# An antibody Fv against the helical face of NrdI

A phenylalanine on a target helix lay where both antibody chains met the surface in the starting model. The target was NrdI from Lactobacillales, a flavoprotein involved in assembling class Ib ribonucleotide reductase. All structures here were predicted, and every verdict on binding was computed from them rather than measured.

Target sequence: MTTINVLYISIEGNTRSFLKRLQTYANQMNSINPANPTINLKEITAQTIPAHEEEPFFAFVPTYLDGGDGFTSGYTEMMTNPLGEYIAEGKNADNLIGVVGSGNKNFNEQYCLTARMYAKAFDAPFVADYELRGTNEDLEVVYRRLKDVAEKQG

Starting Fv: VH: EVQLVQSGAEVKKPGESLKISCKGSGYTFTNHYIGWVRQMPGKGLEWMGVINPDNSDTRYSPSFQGQVTISADKSISTAYLQWSSLKASDTAMYYCARGENKSKHKLNDFGMEVWGKGTTVTVSS VL: QSVLTQPPSASGTPGQRVTISCSGSSSNFGFAPFYWYQQLPGTAPKLFIYRNNNRPSGVPDRFSGSKSGTSASLAISGLRSEDEADYYCAAKDLRLDVWVFGTGTKVTVL

Folding the sequences together gives this model.
């Protein structure tokens, strides 16, 4: 696989910032060794009309809290729904090979709740996580995880 | 051609056991989930649970967990709904329904395309 | 257990457009696709809309579905006397991983 496809939604810019840096990191890795894949990014917004995804992709899903503790009182999460609806359209979910979560570990059990919900709903692996905008170390770790998962797809 | 044939009406007393059946025909039985739906007299539809007939993996609505048993015998293309001890409040119509083909990455698309005609269960002293 | 709420009744005259709403908690239903079933008196339910806005073969195109957030809607254009029935929405509760039927709407043709 020479290109890793990523669909994402960005609420406050953190996910977009991380993915732009990850894409730059992937380009650097590819220039060192062409066997290192590049990353193709597709941002999903409320205005995005779902299209057919013909190739494997990862979904990057941020978690936003809207009250409650997320375990006993539930939580309200509507900010990422455009991404979930895109993946649910037609047969797109059949090509979802992994979910990456982002969140804030200060929220303990609520960390990456939305991404975990996506993984459960689509029966897809939860493959990586990072906090907030992510660190430079997060770029290396997440890239390696995506590469490893993508290589198992053949 | 695709059919779900349910067992006949049942009249029972409280405390008795009961097992009703749903036989699929005209399709590959193990390729589709089978769900059970209750409708109490004059009331709406209630999802009770679902079974994957291929491996017997079963999931129940919280309202029915521990109240009924859903099972299947794939060798005879038949799903079952069973009570160990009936209550008067179990008086209802019970439907089985067939979901869509199972997908590789289970977004739970249990759109129930094919329905049995229902089994009336009456529980009274 | 989570609830999908529908109005108990709706009515219209022949030829009118009737719309039925269905709403649930965003924490449970989020991006879940919505389904709609028609139940004629004394019969089993029949699937009329799947995955928000799709019609199975044999369902008239005057039936349409839509979804906005965790609210779904069934619209019947050109209402006909044979449309008098009970209508149920349904969706998967993504938190509990179980199916839920809506409370049901009786449509009357005046």
């Amino acid at each position: 696989m020479t290109t890793i496809n990523v669909l994402y939604i960005s609420i406050e810019g953190n996910t977009r910032s991380f993915l732009k840096r990850l894409q730059t990191y992937a380009n650097q890795m590819n220039s060192i060794n062409p066997a290192n894949p590049t990353i193709n990014l597709k941002e999903i917004t409320a205005q995005t009309i779902p299209a057919h995804e013909e190739e494997p992709f990862f979904a990057f899903v941020p978690t936003y809290l809207d009250g409650g503790d997320g375990f006993t009182s539930g939580y309200t999460e509507m900010m990422t729904n455009p991404l979930g609806e895109y993946i649910a359209e037609g047969k797109n979910a059949d090509n979802l090979i992994g979910v990456v979560g982002s969140g804030n570990k200060n929220f303990n059990e609520q960390y990456c709740l939305t991404a975990r919900m996506y993984a459960k709903a689509f029966d897809a692996p939860f493959v990586a996580d990072y906090e907030l905008r992510g660190t430079n170390e997060d770029l290396e770790v997440v890239y390696r995880r995506l590469k490893d998962v993508a290589e198992k797809q053949g | 051609e695709v059919q779900l044939v349910q067992s006949g009406a049942e009249v029972k007393k409280p405390g008795e056991s009961l097992k009703i059946s749903c036989k699929g025909s005209g399709y590959t039985f193990t390729n589709h989930y089978i769900g059970w739906v209750r409708q109490m007299p004059g009331k709406g539809l209630e999802w009770m649970g679902v079974i994957n007939p291929d491996n017997s993996d079963t999931r129940y609505s919280p309202s029915f967990q521990g109240q009924v048993t859903i099972s299947a015998d794939k060798s005879i293309s038949t799903a079952y709904l069973q009570w160990s001890s009936l209550k008067a409040s179990d008086t209802a119509m019970y439907y089985c329904a067939r979901g869509e083909n199972k997908s590789k990455h289970k977004l739970n698309d249990f759109g129930m395309e094919v329905w049995g005609k229902g089994t009336t269960v009456t529980v009274s002293s | 257990q989570s609830v999908l709420t529908q109005p108990p009744s709706a009515s219209g005259t022949p030829g009118q457009r009737v719309t039925i709403s269905c709403s649930g908690s965003s924490s449970n239903f989020g991006f879940a696709p919505f389904y709609w079933y028609q139940q004629l008196p004394g019969t089993a339910p029949k699937l009329f809309i799947y995955r928000n806005n799709n019609r199975p073969s044999g369902v008239p195109d005057r039936f349409s579905g839509s979804k906005s957030g965790t609210s779904a809607s069934l619209a019947i254009s050109g209402l006909r006397s044979e449309d008098e029935a009970d209508y149920y929405c349904a969706a998967k509760d993504l938190r509990l991983d179980v199916w839920v039927f809506g409370t049901g709407t009786k449509v009357t043709v005046l």

H: and L: mark the antibody's heavy and light chains, numbered sequentially, and unprefixed residues belong to the target. The phenylalanine, F122, initially touched H:L107 of CDR-H3 and L:F31 of CDR-L1, whose ring also met G84, E85, Y118 and A121. H:H105 lay against A93 and D94, and framework residue L:K67 formed a salt bridge with E85. Each candidate was compared with the parent sequence, the best design so far.

## The light-chain loops and their neighbors

The first candidate, L:S27D, L:G30E and L:R95N, was computed to be unfavorable. L:S27 had hydrogen-bonded to the Y75 backbone, while L:G30 and L:R95 only grazed the target. The candidate could not be placed reliably, leaving the cause unclear.

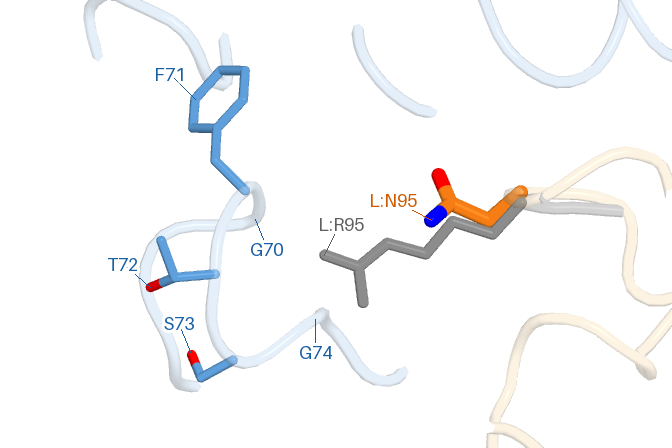
L:R95N is overlaid on the parent pose near target residues G70 to G74, with the old side chain gray, the new one orange and the target blue. Dashes in these pictures mark polar contacts in a single prediction; the text follows the consensus of the predictions, so the two can differ.

L:D97R reduced predicted binding. This CDR-L3 aspartate had brushed K120, and the arginine gave no dependable pose. Repulsion between positive charges was a plausible reason.

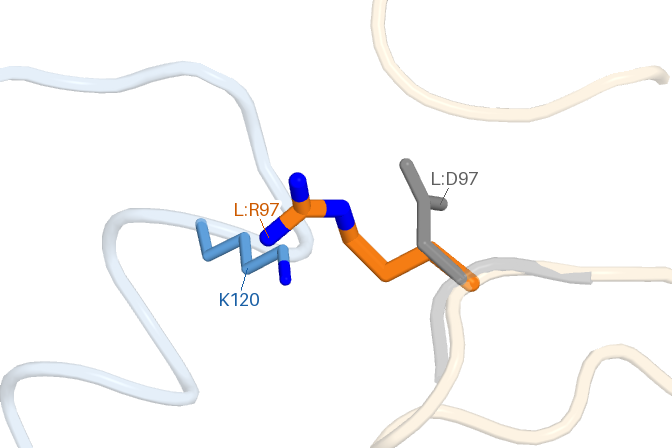
L:D97R is overlaid on the parent pose beside target K120.

Together, H:K104G, L:R95I and L:W99Y were predicted to be beneficial and were carried forward. L:I95 settled against M117, a hydrophobic partner suited to isoleucine. H:G104 only skimmed K91, and neither residue at L:99 had a lasting target contact. As the pose shifted, L:L94 also reached M117, and H:K106 met A93 while H:H105 lost its packing. No edit could be credited alone.

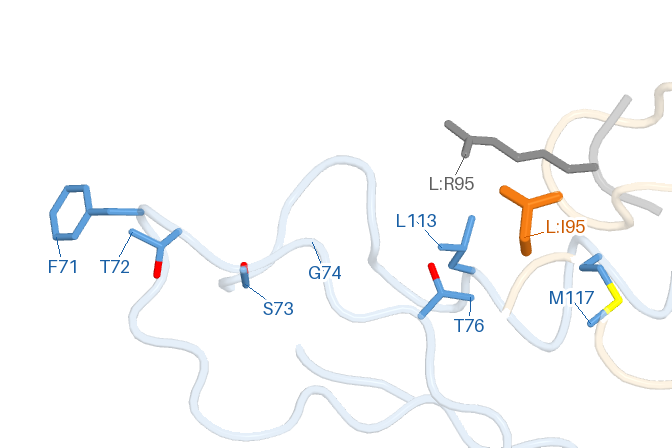
L:R95I is shown with nearby target residues, including G74, L113 and M117.

Combining L:S27Q, L:G30A and L:F31A was predicted to destabilize the complex strongly. L:S27 had rested on M78, and L:F31 had covered the helical patch around G84, Y118 and F122. No trustworthy pose emerged. Losing the ring was the likeliest cause, though it was not isolated.

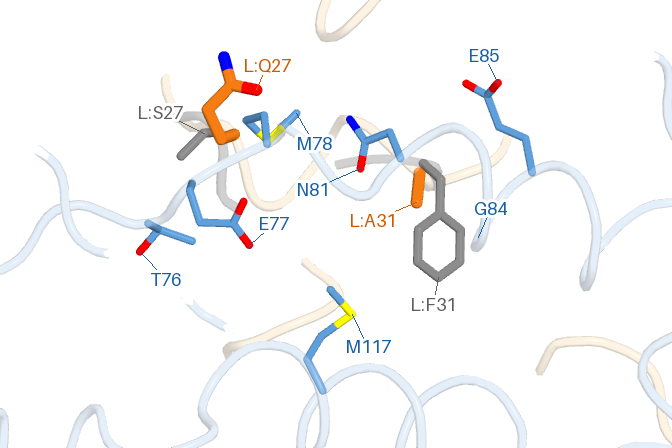
L:F31A and L:S27Q are overlaid on the parent pose near target M78, N81, G84, E85 and M117.

## CDR-H3 and the light-chain contacts

H:F110Y improved predicted binding and joined the parent sequence. Neither ring touched the target consistently, so the contacts did not explain the gain.

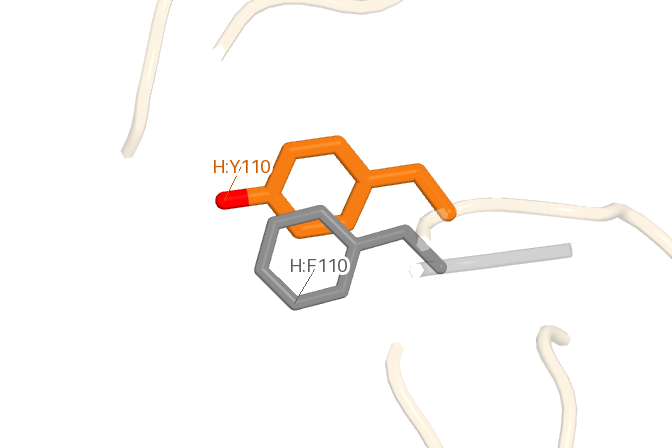
H:F110Y is shown with no target residue close enough to draw.

The candidate with H:H105G, H:D109R and L:D97Y was computed to be highly unfavorable. L:D97 had by then formed a salt bridge with K120, which tyrosine exchanged for packing against A121. Neither new heavy-chain residue held a target contact, and the shifted pose lost a backbone hydrogen bond between H:N108 and A121.

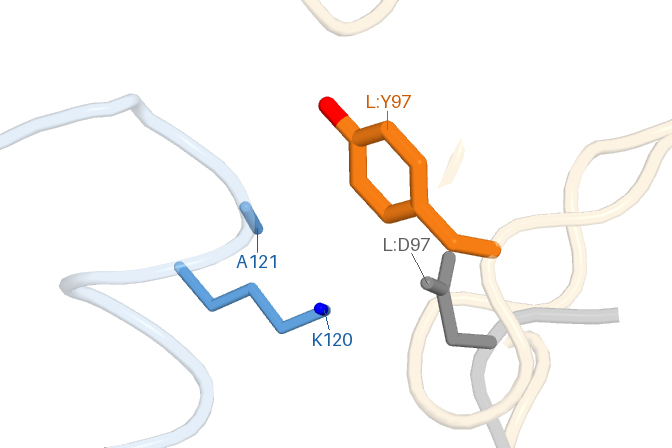
L:D97Y is shown beside target K120 and A121.

With H:H105G, H:D109R and L:G30N, predicted binding was greatly improved, and this became the parent sequence. L:N30 hydrogen-bonded to N81, which glycine had only grazed, while H:G105 and H:R109 lightly touched D94. In the new pose, H:K106 gained hydrogen bonds to D94 and the backbones of A93 and F122, although H:L107 and H:N108 lost contacts with A121, and L:F31 with M117. The preceding candidate shared both heavy-chain edits, so the contrast pointed to adding L:N30, keeping L:D97, or both.

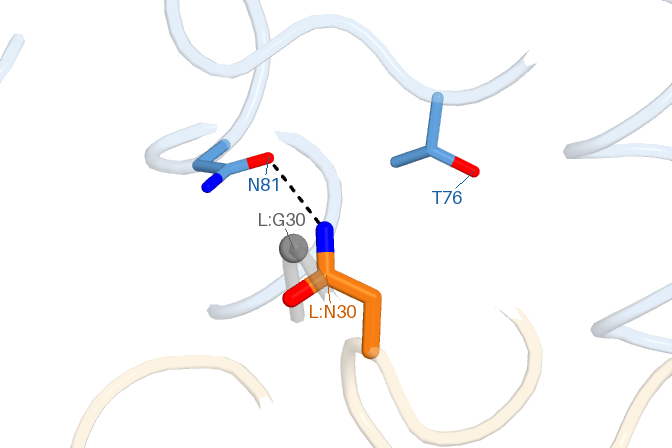
L:G30N is shown near target T76 and N81.

L:S27Q, L:N28R and L:I95K together were predicted to be severely deleterious. L:S27 had lain against Y75, and L:I95 against M117, K120 and A121. The pose moved, and none of the new residues engaged the target steadily. A lysine probably suited this largely nonpolar patch beside K120 poorly, but the edits were not separated.

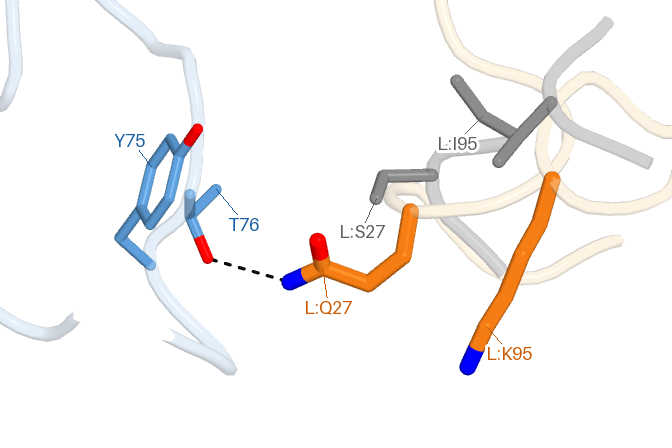
L:I95K and L:S27Q are shown with the old binder overlaid on the new pose, alongside target Y75 and T76.

The set H:K106D, L:L94W and L:I95Y sharply reduced predicted binding. H:K106 had hydrogen-bonded to the backbones of A93, F122 and D123, while L:L94 and L:I95 both met A121. No reliable pose was found. Aspartate could not donate those bonds, and the rings may have crowded the helix.

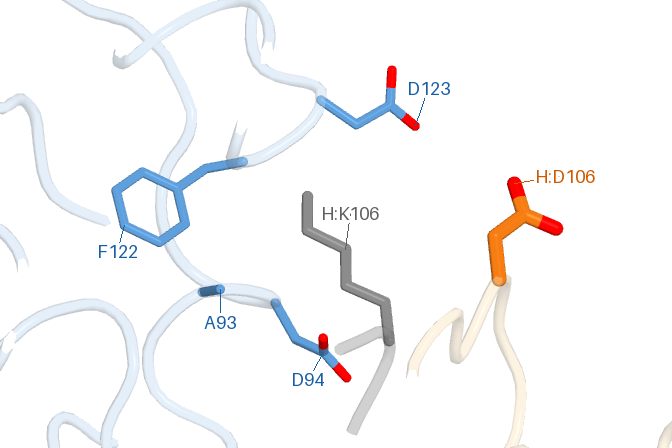
H:K106D is overlaid on the parent pose among target A93, D94, F122 and D123.

H:S103T was predicted to be neutral and was not kept. Both residues only brushed K91, so the extra methyl group apparently had little to engage.

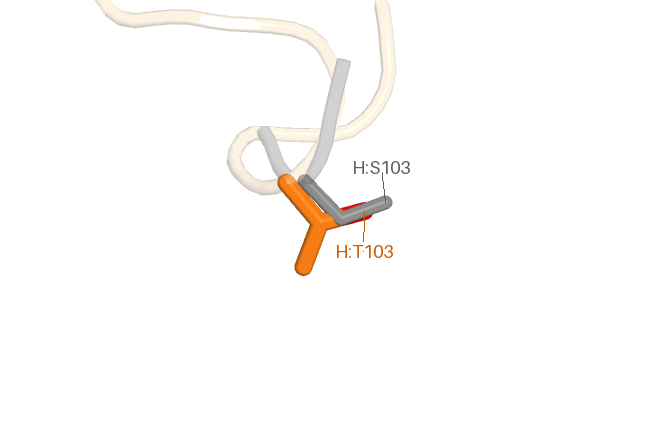
H:S103T is shown without any target residue in drawing range.

## Around N81, D94 and A121

A candidate carrying H:K106D, H:N108D and L:F31Y was computed to be very unfavorable. H:N108 had only skimmed G90, but H:K106 and L:F31 had both been central contacts, and the pose became uncertain. Added negative charge near D94 and D123 could have been responsible, so the effect of the tyrosine remained unknown.

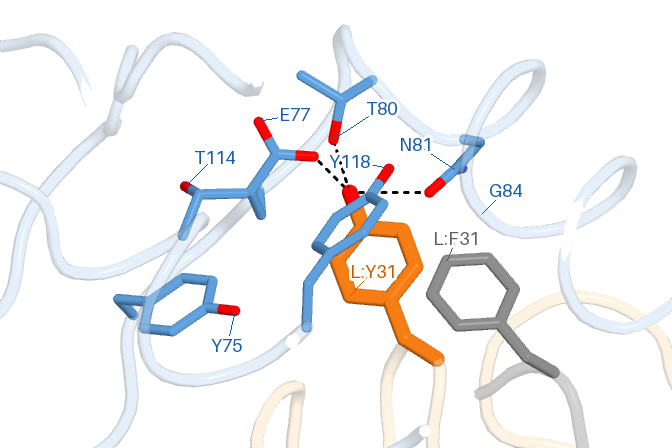
L:F31Y is shown among target residues including N81, G84 and Y118.

The reversion L:N30G was predicted to destabilize the complex substantially. Glycine still hydrogen-bonded to N81 through its backbone, but the pose shifted. L:S27 met E77, and H:K106 lost its bonds to A93, D94 and D123. This isolated the asparagine's value and suggested that it helped position the whole Fv.

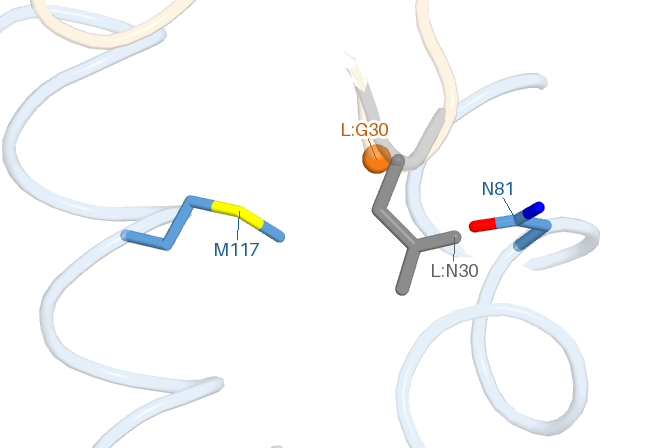
L:N30G is shown near target N81 and M117, with the old binder overlaid on the new pose.

Predicted binding was greatly reduced by H:K106T. Threonine hydrogen-bonded to D94 but lost the lysine's bonds to the A93, F122 and D123 backbones, and H:L107 left A93 as the pose moved. The site seemed to need a long, positively charged donor, consistent with both H:K106D candidates.

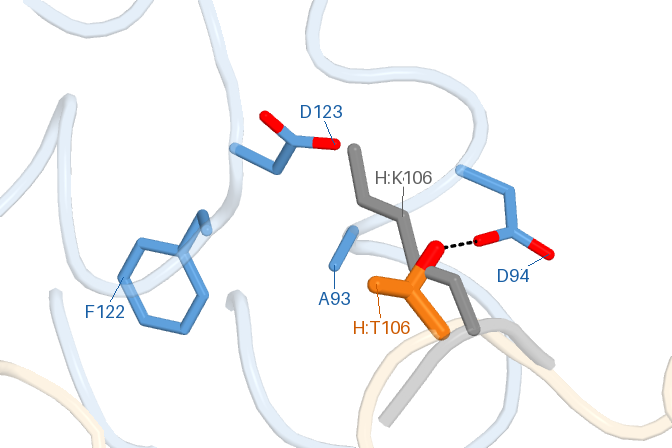
H:K106T is shown with target A93, D94, F122 and D123.

L:L94F was predicted to be strongly deleterious. Phenylalanine touched A121 as leucine had, but neighboring L:I95 lost its contact there. The ring may have been too bulky, as may the earlier tryptophan.

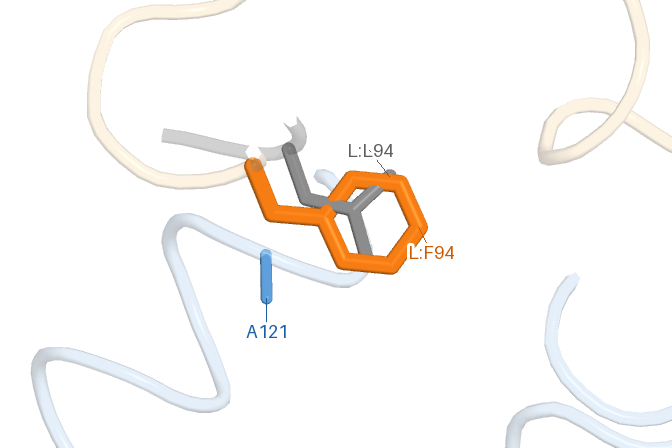
L:L94F is shown beside target A121.

## What the site favored

The best design carried H:K104G, H:H105G, H:D109R, H:F110Y, L:G30N, L:R95I and L:W99Y. Its predicted binding was greatly improved over the start, and its interface was modelled with confidence.

Final Fv: VH: EVQLVQSGAEVKKPGESLKISCKGSGYTFTNHYIGWVRQMPGKGLEWMGVINPDNSDTRYSPSFQGQVTISADKSISTAYLQWSSLKASDTAMYYCARGENKSGGKLNRYGMEVWGKGTTVTVSS VL: QSVLTQPPSASGTPGQRVTISCSGSSSNFNFAPFYWYQQLPGTAPKLFIYRNNNRPSGVPDRFSGSKSGTSASLAISGLRSEDEADYYCAAKDLILDVYVFGTGTKVTVL

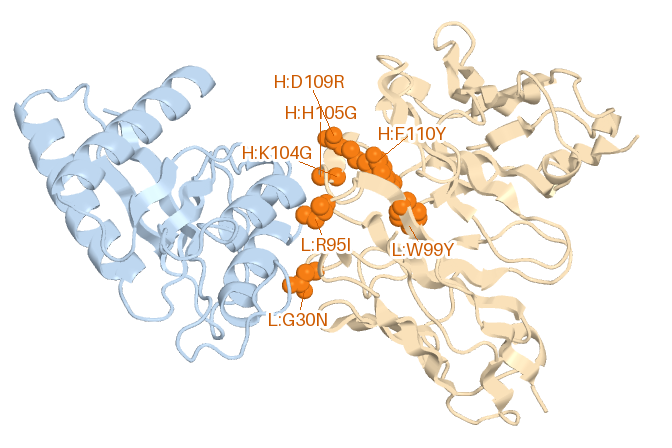
The final complex is shown with the target pale blue, the binder pale orange and side chains that differ from the start as orange spheres.

The predictions favored a hydrophobic center held by polar contacts. Single edits most clearly supported lysine at H:106 for the backbone around A93, F122 and D123, asparagine at L:30 for N81, and leucine at L:94 for A121. Tyrosine at H:110 also helped, for unexplained reasons. Contacts and combined edits suggested keeping phenylalanine at L:31 against G84, Y118 and F122, leucine at H:107 against A88 and F122, isoleucine at L:95 against M117, and serine at L:27 beside Y75.

The predictions disfavored a short side chain at H:106, glycine at L:30, an aromatic ring at L:94, and arginine in place of L:D97 near K120. On weaker evidence, they also argued against acidic residues at H:106, alanine at L:31 and lysine at L:95.